The target is a response regulator from Comamonadaceae, possibly a single domain of it.

Target sequence: MPNRQNPPLNLRALPDPQRAKPCVLVVDDDASVTDLIALRLGPDFRVVGVNDPEEAVETALREQPGLILCDIDMPGLRGDEVAFALSQEPDTARIPLVYLSGLVSGESQELDGVFGEHQALPKSASADVLRARVAEALGLSSDD

Starting binder: PNRRLTKEERRLWIRLYRLWKRMAGRPPELEEEMRKGEEAKKSPDFTRLVEELFREIEERLRQ

Folding the sequences together gives this model.
Amino acid sequence: MPNRQNPPLNLRALPDPQRAKPCVLVVDDDASVTDLIALRLGPDFRVVGVNDPEEAVETALREQPGLILCDIDMPGLRGDEVAFALSQEPDTARIPLVYLSGLVSGESQELDGVFGEHQALPKSASADVLRARVAEALGLSSDD
Amino acid sequence: PNRRLTKEERRLWIRLYRLWKRMAGRPPELEEEMRKGEEAKKSPDFTRLVEELFREIEERLRQ
């Protein structure tokens, strides 16, 4: 069945390719994890990796990401402690945060919810699942 | 309402958060100590007040 197409869009009306991509901050002490996520998100998002969790708040203040992905089990500073610290800074408190869970399951095990609850995303998620969850958390998936 | 914490103040604040996690089985006491912490966060004497809260909470947890 032939589809009637709208007139071609003005190329200047399309998203400007010089416009900054949405920024995602990834906090994980394992550089392999931050590199993999950056590879999988890289075409559509600007990804900033943080391998020292004590630098997460200062990095978020500088980069002003639209979303933070944060590992749970990190030496020195755990993921819930990073989330707490971010919630205590005025300029990062409203940035959504999603935990990265281990390869065993996607369920939110061992999340200390004393001071808040966050969704979790398995590190083993496919690139498509990862991108969809990131877009949703950024408010970019408003089909319907 | 919150000012930006220095890196050292944030480390102290995280230490207090860890004590609050240990109080999770004592909800009325936890709510009171969290309220005190939020008031200290607004104070120019933040570091001194939080260190006093730290000692107070540790004493309570010892009982």

Every structure and binding outcome here is computed, and none has been measured.

The first candidate swaps binder lysine 41 to tyrosine. From the second helix, Lys41 rests against target Gln88 and hydrogen-bonds to its side chain and backbone. Predicted verdict: a loss, so the starting binder stays as the working design. The variant cannot be placed reliably on the target. A rigid ring may be unable to reproduce the flexible lysine's hydrogen bonds.

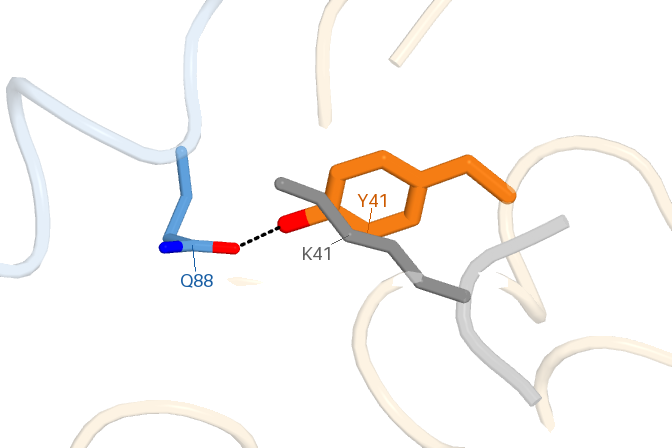
Lysine 41 to tyrosine beside target Gln88, with the old side chain gray, the new one orange and target residues blue. These views use one predicted model apiece and draw its polar contacts as dashes; the discussion ignores those that don't recur across predictions.

The next candidate pairs leucine 5 to arginine with methionine 34 to serine. Leu5, in the binder's opening loop, makes a backbone hydrogen bond to target Glu89, while Met34, in the second helix, touches target Phe115. The modelled interface is much less stable, and both swaps are dropped. With no dependable complex to inspect, neither can be singled out.

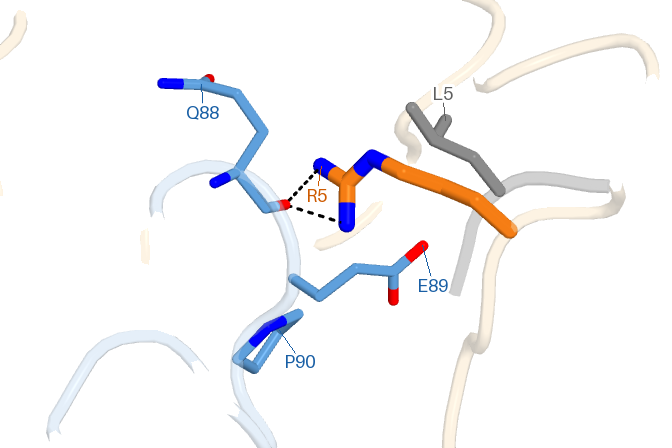
Leucine 5 to arginine, with target Gln88, Glu89 and Pro90.

Tryptophan 13 to leucine replaces a first-helix residue that lies against target Phe84 and Gln88 and hydrogen-bonds to the latter. Predicted affinity falls relative to the working design. The new placement is uncertain, but leucine has neither the broad ring nor its hydrogen-bond donor, which may account for the loss.

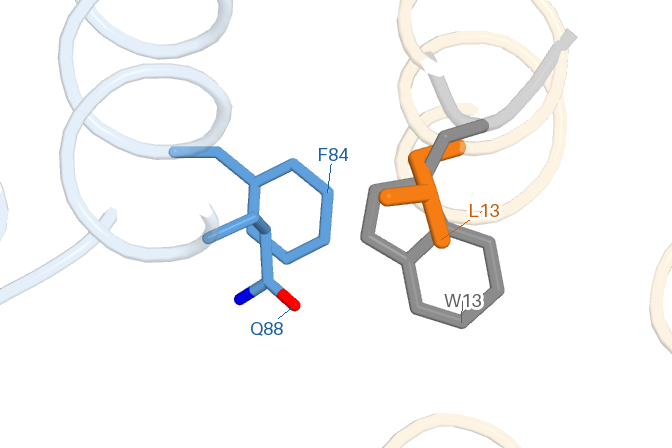
Tryptophan 13 to leucine, with target Phe84 and Gln88.

The first helix is next altered by tyrosine 17 to aspartate and arginine 18 to tyrosine. Tyr17 touches target Asp80, Glu81, Phe84 and Phe115, hydrogen-bonding to Asp80. Arg18 forms a salt bridge with target Glu81 and a hydrogen bond to the backbone of target Gly76. The binder's predicted grip loosens greatly, and no clear binding mode emerges. Adding negative charge while removing positive charge probably suits this acidic patch poorly.

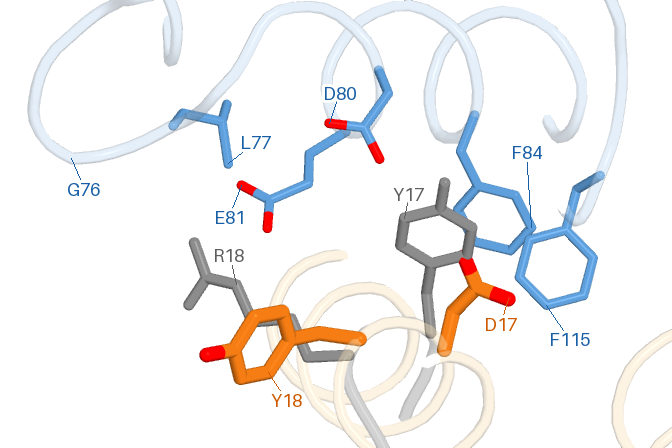
Tyrosine 17 to aspartate and arginine 18 to tyrosine, overlaid on the earlier design's pose near target Gly76, Asp80, Glu81 and Phe84.

Tyrosine 17 to asparagine changes only the ring lying against target Asp80, Glu81, Phe84 and Phe115. The binder is expected to hold less tightly, and its position is unresolved. Since even an uncharged replacement fares poorly, the tyrosine's reach and aromatic surface probably matter.

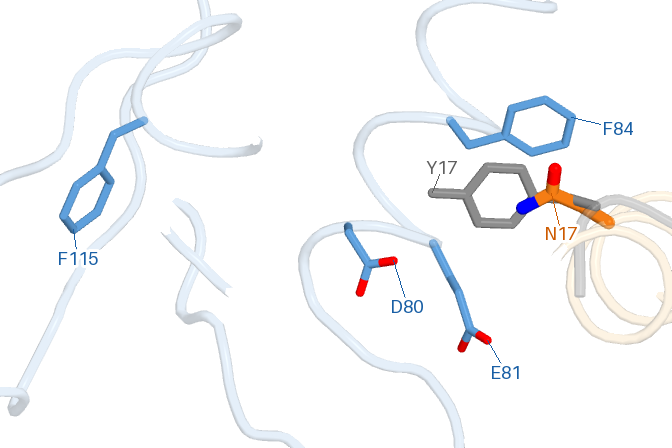
Tyrosine 17 to asparagine, with target Asp80, Glu81, Phe84 and Phe115.

Arginine 3 to glutamine changes a binder loop residue that only grazes target Pro90. Computed verdict: a large loss. No trustworthy placement results, and so faint an original contact does not explain the drop.

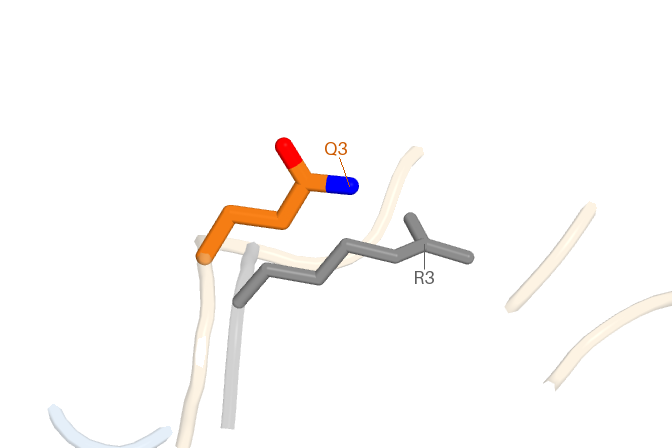
Arginine 3 to glutamine, with no target residue near enough to draw.

Lysine 7 to phenylalanine replaces a first-helix residue that forms a salt bridge with target Glu55. The interface is predicted to be less stable, leaving the working design unchanged. The ring's contacts cannot be assigned, but it has no charge to offer the glutamate, a likely cost.

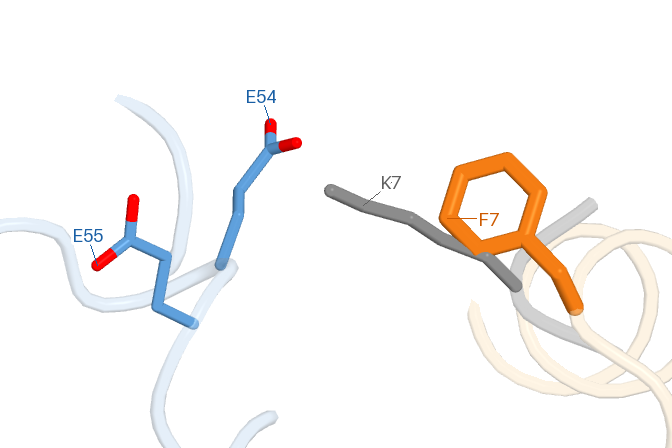
Lysine 7 to phenylalanine, with target Glu54 and Glu55.

Glutamate 33 to methionine alters a second-helix position with no lasting contact to the target. Computed affinity rises, and this candidate becomes the working design. Met33 makes no consistent contact either, and binder Trp20 and Met34 both lose touch with target Phe115, so the contacts do not explain the gain. Removing a negative charge may help against an acidic surface.

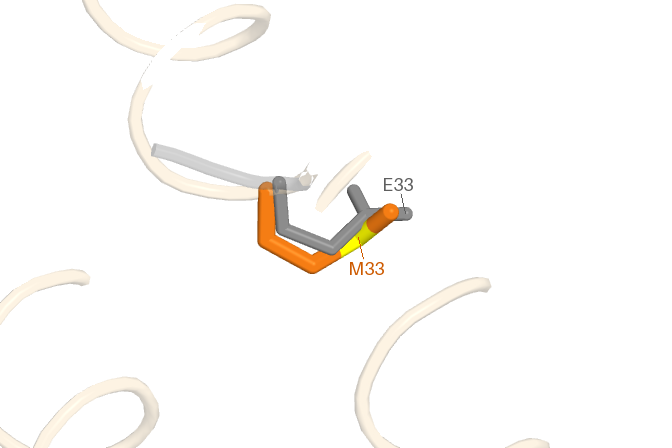
Glutamate 33 to methionine, with no target residue within drawing range.

The binder is then altered by arginine 11 to leucine, at a first-helix position salt-bridged to target Glu54. Its modelled grip loosens, and Arg11 stays. Leucine still touches Glu54 but cannot pair with its charge, the probable cause. Binder Trp20 also leaves target Phe84, and binder Lys41 loses its bond to the backbone of target Gln88.

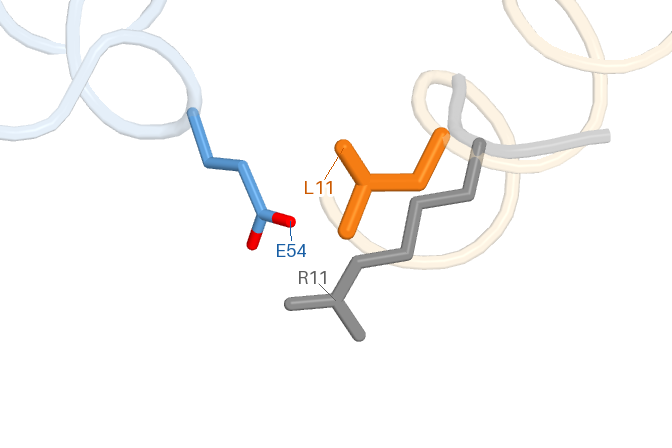
Arginine 11 to leucine, with target Glu54.

Arginine 4 to isoleucine replaces a loop residue that, in the working design, leans on target Leu61 and forms a salt bridge with target Asp91. The prediction is weaker binding, and the swap is set aside. Isoleucine merely brushes target Glu89 and Asp91, apparently lacking the length and charge for the earlier contacts.

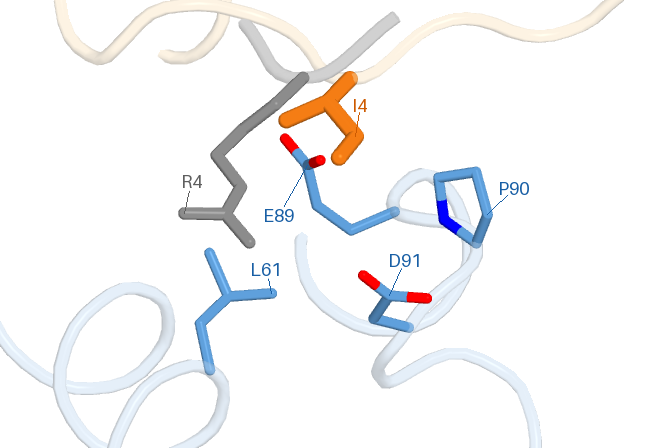
Arginine 4 to isoleucine, with target Leu61, Glu89, Pro90 and Asp91.

Asparagine 2 to proline comes together with methionine 34 to lysine. Binder Asn2 only skims target Pro90, and Met34 now has no regular target partner. Predicted verdict: a gain, and both swaps enter the working design. Pro2 settles against target Pro90, and Lys34 makes a backbone hydrogen bond with target Gln88. Binder Leu30 and Met33 now meet target Phe84 as binder Trp20 leaves it, while binder Tyr17 loses target Phe115 and binder Lys21 loses its salt bridge to target Glu81. A stiffer loop and a better-seated second helix could each contribute, but their effects cannot be separated.

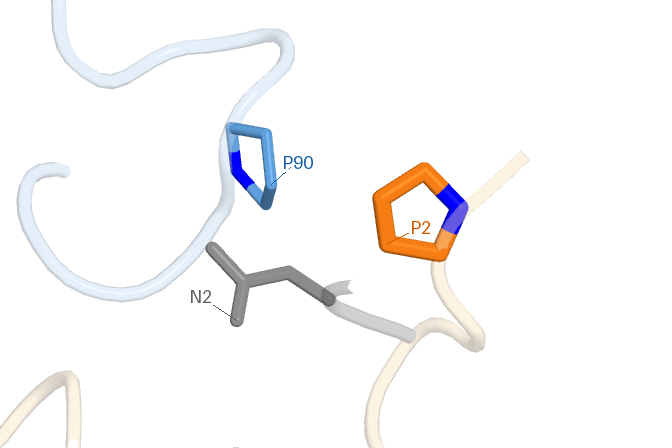
Asparagine 2 to proline, with target Pro90.

Leucine 5 to phenylalanine changes the loop residue joined to target Glu89 by a backbone hydrogen bond. The computed interface is more stable, and the swap is carried forward. Phe5 keeps that bond and also lies against target Gln88 and Glu89. Its flat ring probably covers the carbon-rich parts of these polar residues better than leucine does.

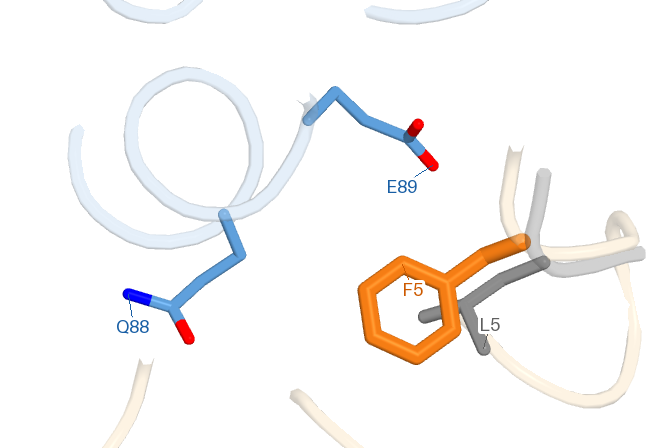
Leucine 5 to phenylalanine, with target Gln88 and Glu89.

Another candidate combines arginine 18 to glutamate with leucine 30 to glutamine. Arg18 pairs with target Glu81 and bonds to the backbone of target Gly76, while Leu30 touches target Phe84. Predicted affinity falls, and neither swap is kept. Glu18 puts a negative charge beside Glu81, Gln30 shifts to target Ser87 and Phe115, and binder Tyr17 and Pro27 also meet Phe115. Charge repulsion and the lost hydrophobic contact are both plausible causes.

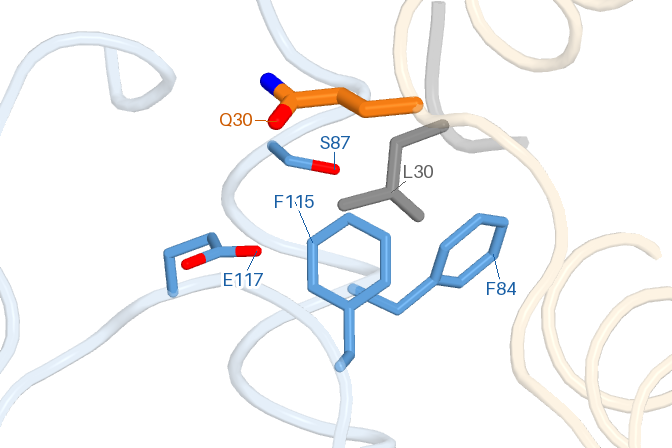
Leucine 30 to glutamine, with target Phe84, Ser87, Phe115 and Glu117.

Tryptophan 13 to leucine is tried on the updated working design, where Trp13 still covers target Phe84 and Gln88. The predicted grip loosens sharply, so tryptophan stays. Leu13 reaches Phe84 but gives up both the packing and the hydrogen bond with Gln88. Other contacts rearrange, including binder Pro2 leaving target Pro90 and binder Leu30 leaving Phe84. The large ring likely helps seat the whole interface.

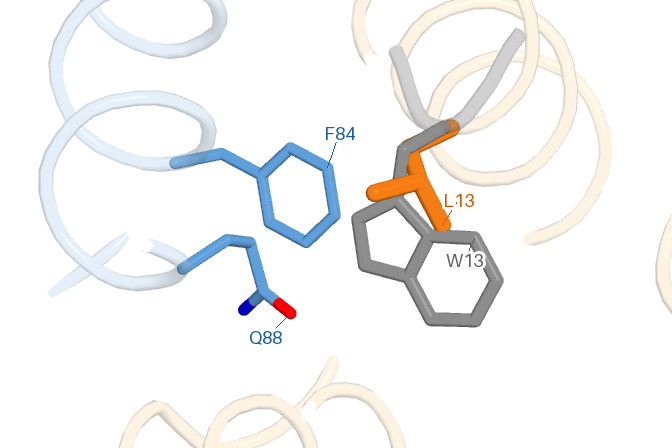
Tryptophan 13 to leucine beside target Phe84 and Gln88.

Arginine 10 to methionine replaces a first-helix residue that touches target Val57 and Ala85 and forms salt bridges with target Glu58 and Glu89. The binder is expected to hold about as tightly, and the working design keeps Arg10. Met10 rests against Ala85 and Glu89. Binder Lys7 picks up a salt bridge to Glu58 and binder Lys34 meets target Ser87, though binder Arg4 loses its bridge to target Asp91. Nonpolar packing and a substitute charge partner may offset the losses.

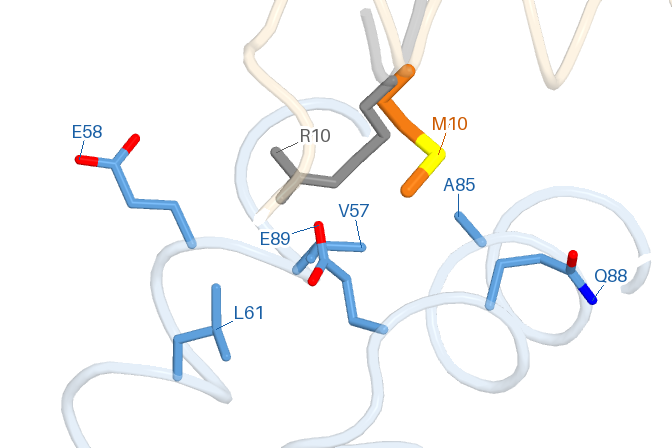
Arginine 10 to methionine, with target Val57, Glu58, Ala85 and Glu89.

Lysine 34 to threonine is paired with glutamate 38 to leucine in the second helix. Lys34 has its backbone hydrogen bond with target Gln88, and Glu38 makes only glancing contact with target Gln88 and Pro90. Modelled verdict: a large loss, and both swaps are discarded. Neither new residue engages the target consistently, and binder Leu30 leaves target Phe84, although binder Lys41 regains its bond to the Gln88 backbone. The pair may unseat this helix.

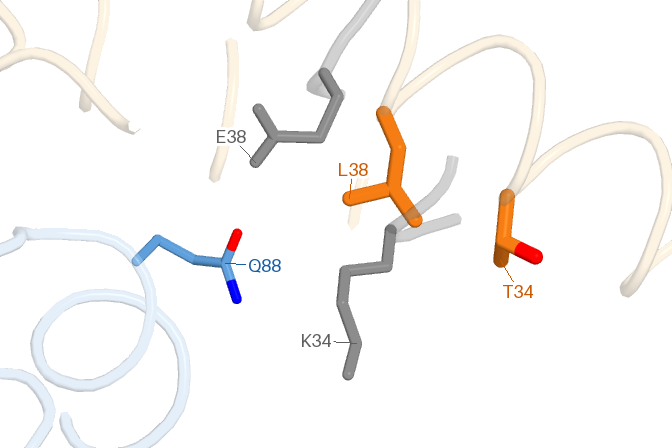
Lysine 34 to threonine and glutamate 38 to leucine near target Gln88, with the old binder overlaid on the new pose.

Isoleucine 14 to tyrosine changes a first-helix residue nestled against target Leu77 and Ala85. The interface is predicted to be far less stable, and Ile14 stays. No reliable complex is obtained, possibly because tyrosine is too bulky for this small hydrophobic patch.

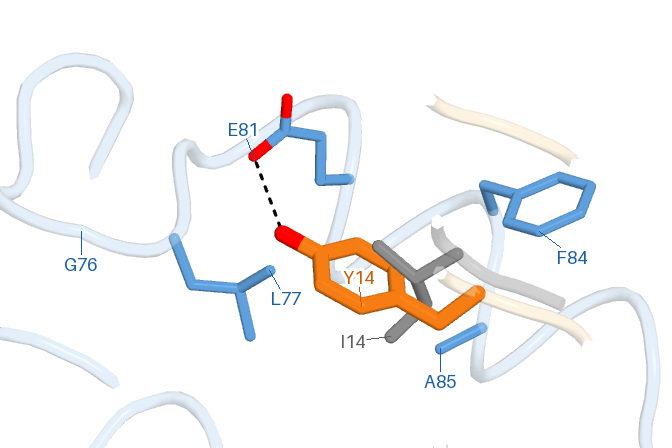
Isoleucine 14 to tyrosine, with target Gly76, Leu77, Glu81, Phe84 and Ala85.

The best design carries asparagine 2 to proline, leucine 5 to phenylalanine, glutamate 33 to methionine and methionine 34 to lysine. It is predicted to bind far better than the start, and its interface is modelled with confidence.

Final binder: PPRRFTKEERRLWIRLYRLWKRMAGRPPELEEMKRKGEEAKKSPDFTRLVEELFREIEERLRQ

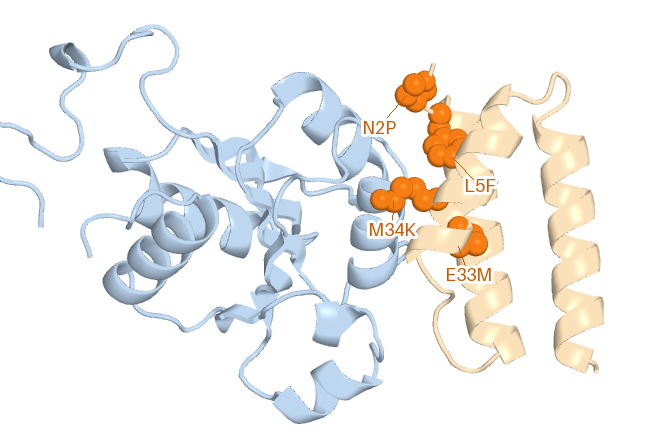
The whole final complex, with the target pale blue, the binder pale orange and side chains that differ from the start as orange spheres.

The predictions favor a binder that covers the target helix around Phe84 and Ala85 with hydrophobic side chains and meets the surrounding acidic residues with positive ones. On the binder's first helix, that means tryptophan at 13 for target Phe84 and Gln88, a compact isoleucine at 14 for target Leu77 and Ala85, and tyrosine at 17 for target Asp80, Glu81 and Phe84. Binder Arg4, Arg11, Arg18 and Lys21 pair with target Asp91, Glu54, Glu81 and Asp80 respectively, though Lys21 is untested. Binder position 10 accepts either arginine or methionine.

In the binder's opening loop, the predictions favor an aromatic ring at 5 against target Gln88 and Glu89, and retaining Arg3, for unclear reasons. Binder Pro2 and Lys34 are favored as a pair, with Leu30 and Met33 giving target Phe84 further nonpolar cover. The predictions argue against shrinking the binder's rings at 13 and 17, putting a bulky ring at 14, or trading the positive residues at 4, 7, 11 and 41 for hydrophobic or aromatic ones. Acidic side chains facing target Asp80 and Glu81 also look unfavorable, although that evidence comes only from paired swaps.